# Designing a minibinder against a DUF4292 protein

The target is a DUF4292 domain-containing protein from an Acidobacteriota bacterium.

Target sequence: MPRVLAFLAIATILAGCRTARPAGEETPVAPLTSASPADAARQLTVRRAQLTGERSLLRIRATNGDRSQSFRAQLQIDNSNRMLLTAYTPLGTTAIRLYADASEVTFINDLEGTWWHGTTADFANSFGFFGTTSPYSMALLIVGLPAEGSITYDYAATGLSRANVGDVAVTYDPPSYPPQHVTIARGSQKLEIETLESAMTTARVAKPEAANGYRCCVAPRL

Starting binder: MTAEEIAAYEYVYLFDPMFFLEFLGYEPTEEEKRRYRRNRRYAKYLLEKGDSEKLRKFLKKIRGN

The predicted pose of the binder on its target:
Amino acid sequence: MPRVLAFLAIATILAGCRTARPAGEETPVAPLTSASPADAARQLTVRRAQLTGERSLLRIRATNGDRSQSFRAQLQIDNSNRMLLTAYTPLGTTAIRLYADASEVTFINDLEGTWWHGTTADFANSFGFFGTTSPYSMALLIVGLPAEGSITYDYAATGLSRANVGDVAVTYDPPSYPPQHVTIARGSQKLEIETLESAMTTARVAKPEAANGYRCCVAPRL
Amino acid sequence: MTAEEIAAYEYVYLFDPMFFLEFLGYEPTEEEKRRYRRNRRYAKYLLEKGDSEKLRKFLKKIRGN
């Protein structure tokens, strides 16, 4: 009996997810082909400059020491420094949303009905995995594009092979654009990111709103 | 399962939001950790007991109604 009801609920959730559509037009991300690593760097700079937006469906494994958790996520970026990461439970329900633009970050925990909001500086001070790199810049690296900032790059003819941001190491194996597998590592913490789908889009990234009744998450220590 | 039981099942077994806060570098206070662990233990108890009405009230309480 509970298993039958769980199946019906799962089917309903999945059908609902299939009807959700991006607002803008989508086209496939064309693979990068270049004559050399230097040519790849030039082409990726051009693609970054021409970016209207991108939507990627990802499978992510987050590992911290001996603990890990895997989930699917949608990453949306636009050309106005906005990003939205939506993480899903295995049953397809929204679990977490991370929004950022040039000035602010909003983190929504949909499983507990809480939210956190601050400036990008507040986020960097309170959530140190990205170091001083903005969430938007990390989103660009996840989709295989060069970002602004003090970042050291290695290229292959097929795309980025490495990016180093302070003590954060980003590895693309194989090097490709769009990327197939991206690893972001810092100390004992690691994100392993597989790209399931990617598309260029013209949709703007919208700042999410927490539903009424959500509580502010505990304020970060300064 | 009811909608509340599904939400509790996801919260208890399928996705640990405190893990992701800590992964991103947030340092929860000892009170926050204790509250979080207590909340998940109680939700697990209610889910295993099948008490959908108490689950509904409890989930509303932790989410701030």
């Amino acid at each position: 009996m509970p298993r039958v009801l769980a199946f019906l609920a799962i089917a309903t959730i999945l059908a609902g997810c299939r009807t959700a559509r991006p607002a803008g037009e989508e086209t496939p991300v064309a693979p990068l082909t270049s004559a050399s690593p230097a040519d790849a760097a030039r082409q990726l700079t051009v693609r970054r400059a021409q970016l209207t937006g991108e939507r990627s469906l990802l499978r992510i494994r987050a590992t911290n020491g001996d603990r890990s958790q895997s989930f699917r996520a949608q990453l949306q970026i636009d050309n106005s420094n906005r990003m939205l990461l939506t993480a899903y439970t295995p049953l397809g329900t929204t679990a977490i949303r991370l929004y950022a633009d040039a000035s602010e970050v909003t983190f929504i925990n949909d499983l507990e009905g809480t939210w956190w909001h601050g400036t990008t500086a507040d986020f960097a001070n309170s959530f140190g995995f990205f170091g001083t790199t903005s969430p938007y810049s990390m989103a660009l690296l996840i989709v295989g594009l060069p970002a602004e900032g003090s970042i050291t790059y290695d290229y292959a003819a097929t795309g980025l092979s490495r990016a180093n941001v302070g003590d954060v190491a980003v590895t693309y194996d194989p090097p490709s654009y769009p990327p197939q597998h991206v690893t972001i590592a810092r100390g004992s913490q690691k994100l392993e990111i597989e790209t399931l789908e990617s598309a260029m889009t013209t949709a703007r990234v919208a700042k999410p709103e927490a539903a009424n009744g959500y509580r502010c998450c505990v304020a970060p220590r300064l | 399962m009811t909608a509340e039981e599904i939400a509790a099942y996801e919260y208890v077994y399928l996705f640990d939001p405190m893990f992701f806060l800590e992964f991103l570098g947030y340092e929860p206070t000892e009170e926050e950790k204790r509250r979080y662990r207590r909340n998940r233990r109680y939700a697990k108890y209610l889910l295993e007991k099948g008490d959908s009405e108490k689950l509904r009230k409890f989930l509303k309480k932790i989410r701030g109604n």

All structures and binding effects here are computed predictions, not experimental findings.

## The binder's first two helices

How should a candidate changing binder leucine 24 to tyrosine rank against the starting design? Far below it in predicted binding. Leu24, in helix 2, lies against target Phe127 and forms backbone hydrogen bonds with target Gly128 and Phe129. With tyrosine, no reliable complex emerges, perhaps because the larger, polar-tipped ring fits this nonpolar spot poorly.

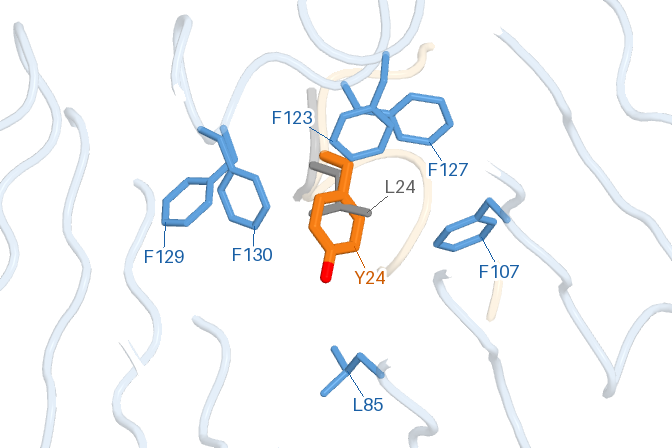
Leucine 24 to tyrosine near target Phe107, Phe127 and Phe129, with the old side chain gray, the new one orange and target residues blue. Only one of the repeated predictions is pictured each time, with dashes for its possible hydrogen bonds; a bond that most other predictions lack is treated as absent in the text.

Does changing binder isoleucine 6 to leucine and leucine 21 to methionine tighten predicted binding? Yes, greatly, and this candidate becomes the running best. In helix 1, Ile6 has no lasting contact, whereas Leu6 reaches target Phe7 and Leu91. Met21 keeps helix 2's contact with target Phe107, which binder Leu24 now also meets. Better nonpolar packing is a plausible cause, but neither substitution can take sole credit.

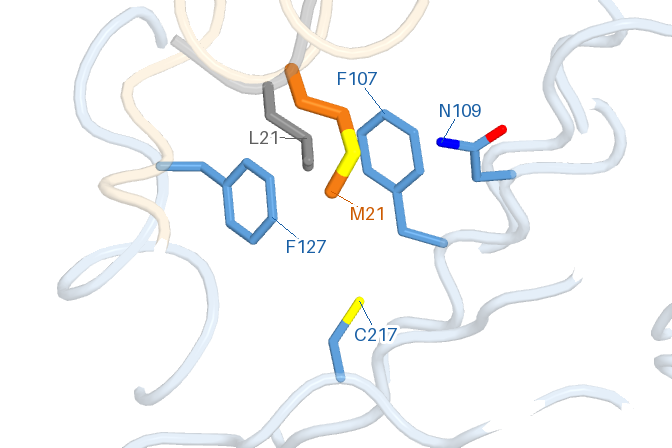
Leucine 21 to methionine beside target Phe107, Asn109 and Phe127.

Is changing binder glutamate 10 to leucine and methionine 21 to histidine likely to gain or lose affinity? A large loss is predicted, with no dependable binding arrangement. Glu10, in helix 1, hydrogen-bonds to target Thr89 and Thr93, which a leucine side chain cannot do. Histidine brings polarity to the contact with target Phe107. Either could be responsible.

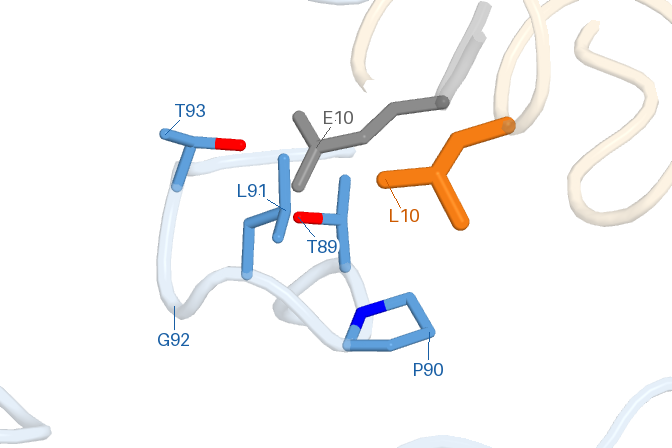
Glutamate 10 to leucine near target Thr89, Leu91 and Thr93.

With binder tyrosine 9 to lysine and phenylalanine 15 to glutamate, does the binder become less sticky? Yes, far less in the prediction, and its placement becomes uncertain. Tyr9 touches only target Val4, but Phe15, in the loop after helix 1, nestles among target Phe71, Tyr88, Thr89, Ala95, Ile96 and Leu111. Burying a charge there is probably costly, although the pairing prevents firm attribution.

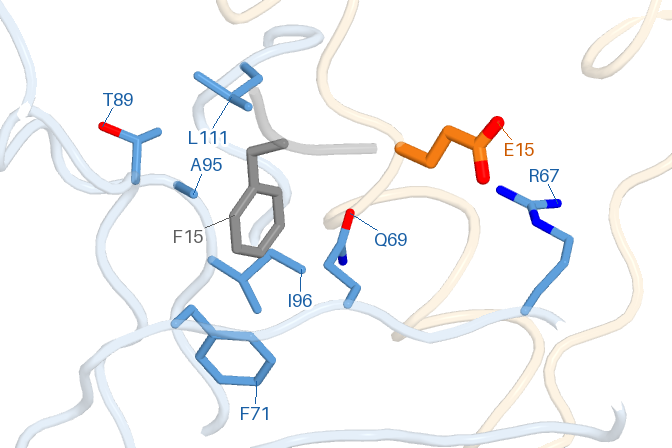
Phenylalanine 15 to glutamate, overlaid on the earlier design's pose, among target Phe71, Ile96 and Leu111.

## Helix 4 and the target's Leu111 loop

Where should binder arginine 63 to glutamate rank against the running best? Far below it in modelled binding. Arg63, in helix 4, hydrogen-bonds to the backbone of target Leu111 and rests against that residue and Gly113. Glutamate loses all this and merely grazes target Tyr214. The loop, which includes acidic Asp110 and Glu112, seems to suit a long, positive hydrogen-bond donor.

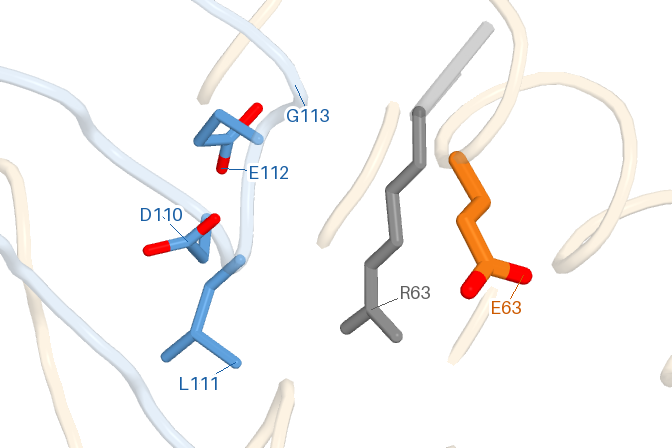
Arginine 63 to glutamate beside target Asp110, Leu111, Glu112 and Gly113.

Is the candidate with binder tyrosine 9 to methionine and arginine 63 to tyrosine predicted to bind more tightly? No, much more weakly, and no convincing complex forms. The old contacts with target Val4 and Leu111 are both at stake. Tyrosine lacks arginine's charge and flexibility, which fits the previous result, but Met9 may contribute too.

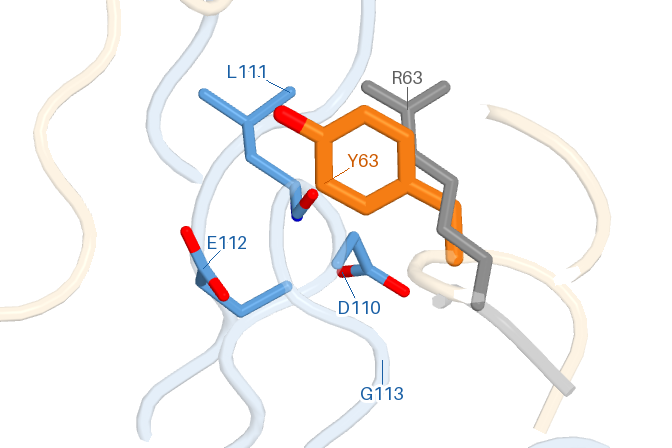
Arginine 63 to tyrosine, overlaid on the earlier design's pose, beside target Asp110 through Gly113.

## Helix 2 and its surroundings

Should binder phenylalanine 19 to isoleucine gain or lose affinity? It is expected to lose affinity. Phe19, in helix 2, spreads across target Ala62, Asn64, Arg67, Ser68 and Gln69, while isoleucine retains only Arg67. New backbone hydrogen bonds elsewhere, to target Gln69 and Gln189, apparently cannot compensate. A broad ring seems to cover these strands better than a short, branched chain.

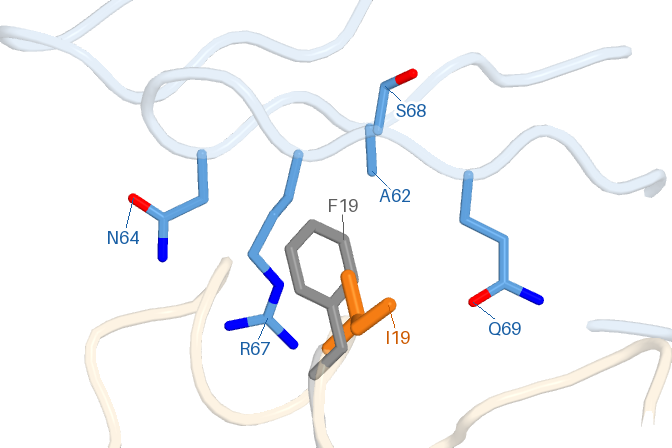
Phenylalanine 19 to isoleucine against target Ala62, Asn64, Arg67 and Gln69.

Does binder leucine 24 to aspartate make the binder less sticky? Yes, the predicted drop is large, with no trustworthy placement. In the running best, Leu24 sits among target Phe107, Phe129 and Phe130, an unwelcoming place for a charge. Together with the tyrosine result, this suggests a need for a medium-sized, wholly nonpolar side chain.

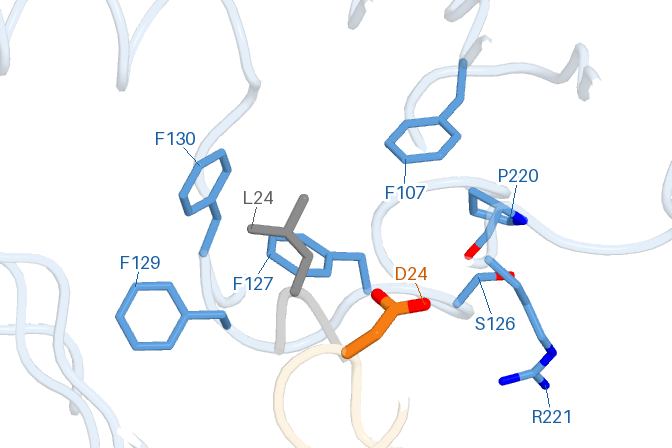
Leucine 24 to aspartate among target Phe107, Phe127, Phe129 and Phe130.

How does binder tyrosine 9 to phenylalanine, with glutamate 32 to alanine, rank against the running best? Far lower in predicted binding. Tyr9 touches target Val4, and Glu32, in helix 3, brushes target Cys217 and Val218. Neither replacement holds a contact, and binder Phe20 and Leu24 lose target Ala62 and Phe130, respectively. These modest changes do not readily explain so large a fall.

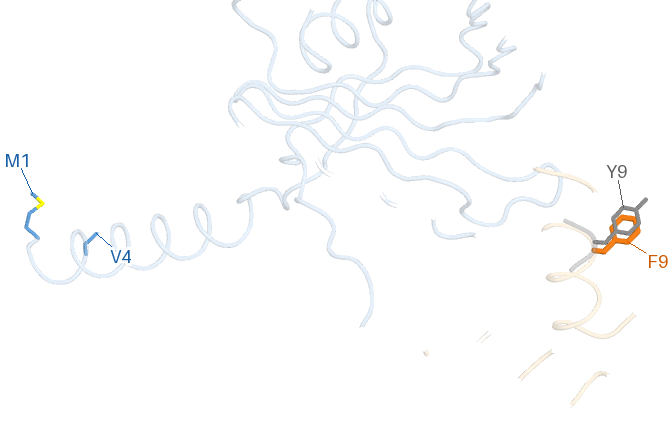
Tyrosine 9 to phenylalanine near target Met1 and Val4.

Does binder glycine 25 to lysine give tighter modelled binding? No, it is much weaker. Gly25, in the loop after helix 2, skims target Ser126 through Gly128. Lysine adds packing with target Gly128 and a hydrogen bond to Gln189, but binder Phe15 and Pro17 both lose target Ile96. Glycine may permit a turn that seats the helix well, so local gains could come at the core's expense.

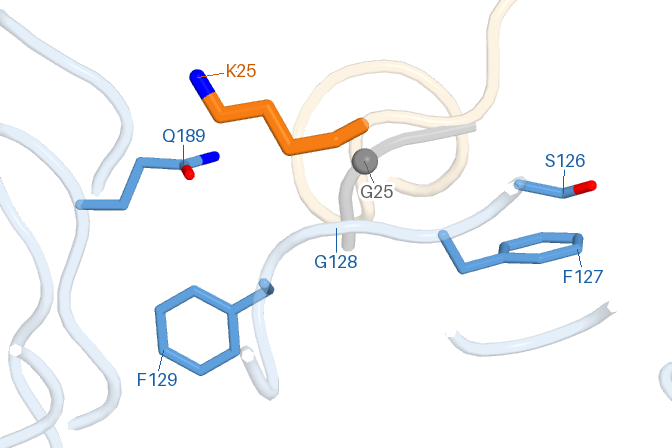
Glycine 25 to lysine near target Phe127, Gly128 and Gln189.

Would binder leucine 6 to tryptophan and phenylalanine 20 to alanine raise or lower affinity? The prediction is that they lower it. Trp6 keeps target Leu91 but loses Phe7. Phe20, in helix 2, presses against target Ala62, Phe71 and Ile96, whereas alanine scarcely reaches Gln69 and Ile96. An unfilled nonpolar space is a likely cost, though its share is unknown.

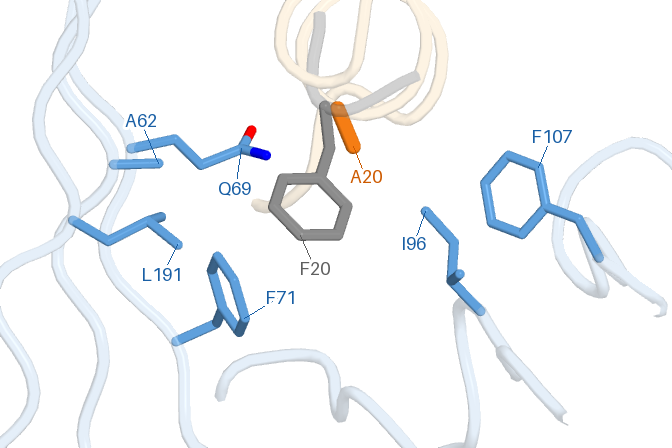
Phenylalanine 20 to alanine near target Ala62, Phe71 and Ile96.

Is the binder less sticky with its glycine 25 to tyrosine and tyrosine 26 to valine? Yes, much less, by prediction. Tyr25 takes over the contact with target Phe127 from Tyr26, while Val26 only brushes target Ser126. Binder Phe15 loses target Tyr88 and Ile96, just as with Lys25. This supports a role for glycine, although removing the ring at position 26 may also matter.

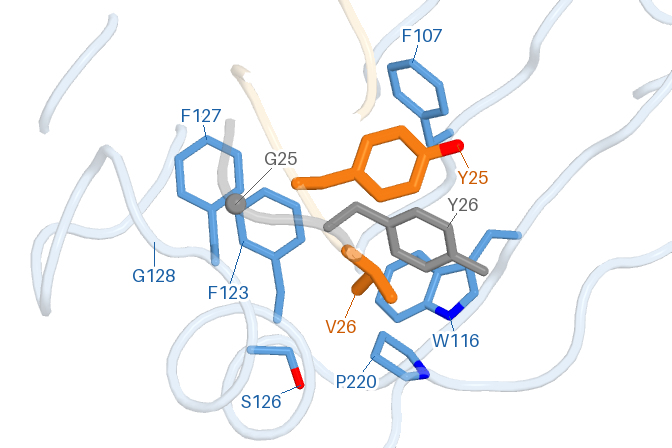
Glycine 25 to tyrosine and tyrosine 26 to valine near target Ser126, Phe127 and Gly128.

## Polar contacts around the nonpolar patch

Where does binder glutamate 10 to leucine, with asparagine 39 to arginine, rank against the running best? Far beneath it in computed binding, without a settled arrangement. Leucine removes the side chain that hydrogen-bonds to target Thr89 and Thr93. Arginine replaces helix 3's Asn39, which hydrogen-bonds to target Glu112. Both Leu10 candidates fare badly, implicating that substitution without isolating it.

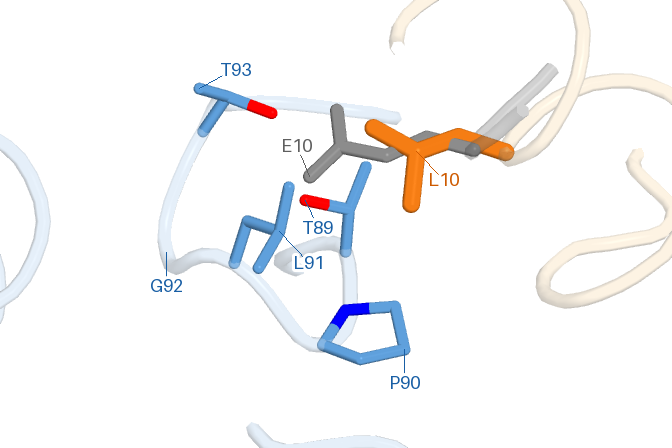
Glutamate 10 to leucine beside the target segment from Thr89 to Thr93.

Is binder proline 17 to serine expected to tighten binding? Yes, substantially, and this candidate becomes the running best. Pro17, at the start of helix 2, lies against target Ile96, Asn109 and Leu111. Serine trades that packing for a hydrogen bond to Asn109. Binder Phe15 also gains target Ala87, and binder Ile62 gains target Glu112. A small polar residue may satisfy the asparagine while letting neighbouring parts settle.

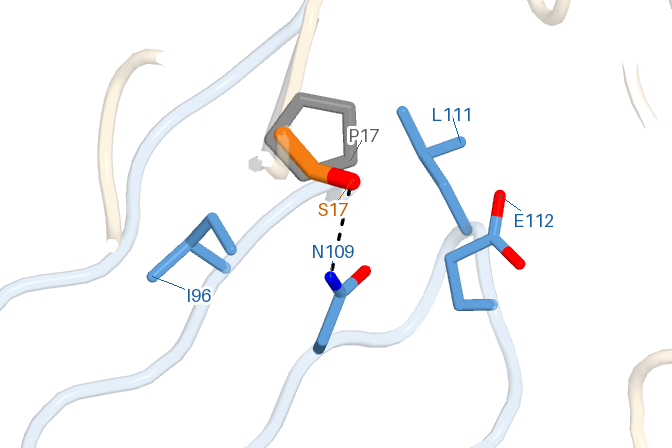
Proline 17 to serine beside target Ile96, Asn109 and Leu111.

Are binder serine 17 to histidine and phenylalanine 23 to isoleucine likely to gain or lose affinity? They are predicted to lose a great deal. His17 hydrogen-bonds to target Asn109 and Glu112, but binder Tyr36 and Ile62 lose Glu112, possibly through crowding. In helix 2, Ile23 keeps target Ala62, Thr63 and Leu191 and adds Asn64, yet gives up Phe23's contacts with Phe129, Gln189 and Lys190. Either substitution could explain the decline.

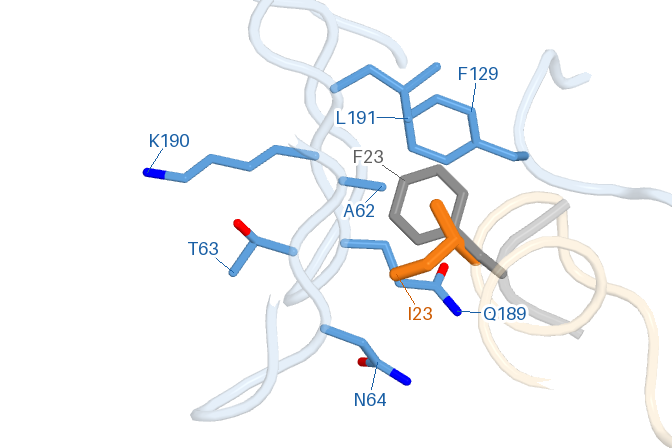
Phenylalanine 23 to isoleucine among target Ala62, Phe129, Gln189 and Leu191.

With binder leucine 14 to phenylalanine and aspartate 16 to threonine, does stickiness fall? Yes, sharply in the model. At the end of helix 1, Leu14 touches target Pro90 and Leu91, but phenylalanine keeps only Pro90. In the following loop, Thr16 adds a hydrogen bond to target Gln69 but forfeits Asp16's salt bridge with target Arg67. Both losses may count.

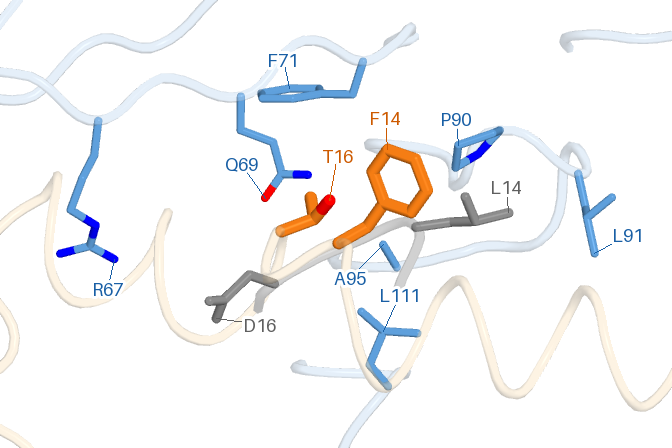
Leucine 14 to phenylalanine and aspartate 16 to threonine near target Arg67, Gln69, Pro90 and Leu91.

## The whole interface

The best design carries isoleucine 6 to leucine, proline 17 to serine and leucine 21 to methionine. It is predicted to bind far better than the start, with a confidently modelled interface.

Final binder: MTAEELAAYEYVYLFDSMFFMEFLGYEPTEEEKRRYRRNRRYAKYLLEKGDSEKLRKFLKKIRGN

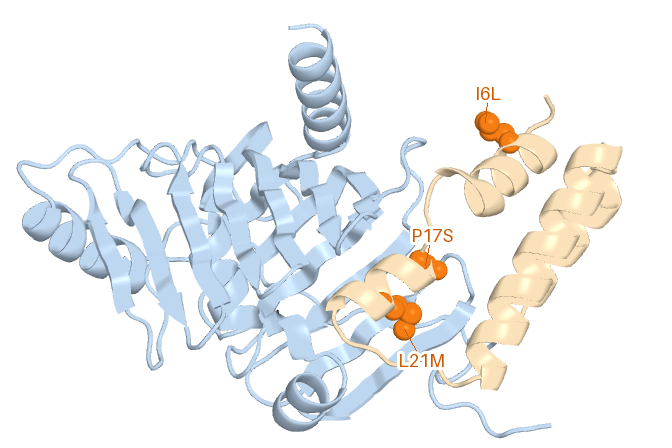
The final complex, with the target pale blue, the binder pale orange and side chains that differ from the start as orange spheres.

The predictions favor a nonpolar core: aromatic rings at binder positions 15, 19, 20 and 23, and a leucine at 24 near target Phe107. Leu6 and Met21 are favored as a pair, while Leu14 helps cover target Leu91.

Around that core, they favor a small polar Ser17 facing target Asn109, a positive Arg63 at the target's Leu111 loop, and Gly25 after helix 2. Glu10's hydrogen bonds to the target threonines and Asp16's salt bridge to target Arg67 also look worth keeping. The evidence at positions 10, 14, 15, 16, 20 and 23 is less direct, because it comes from paired substitutions.

The predictions argue against putting charges in the core, shrinking its rings, reversing the charge at 63, or adding bulk at 24 or 25. They also caution against trading core packing for an extra hydrogen bond at the edge.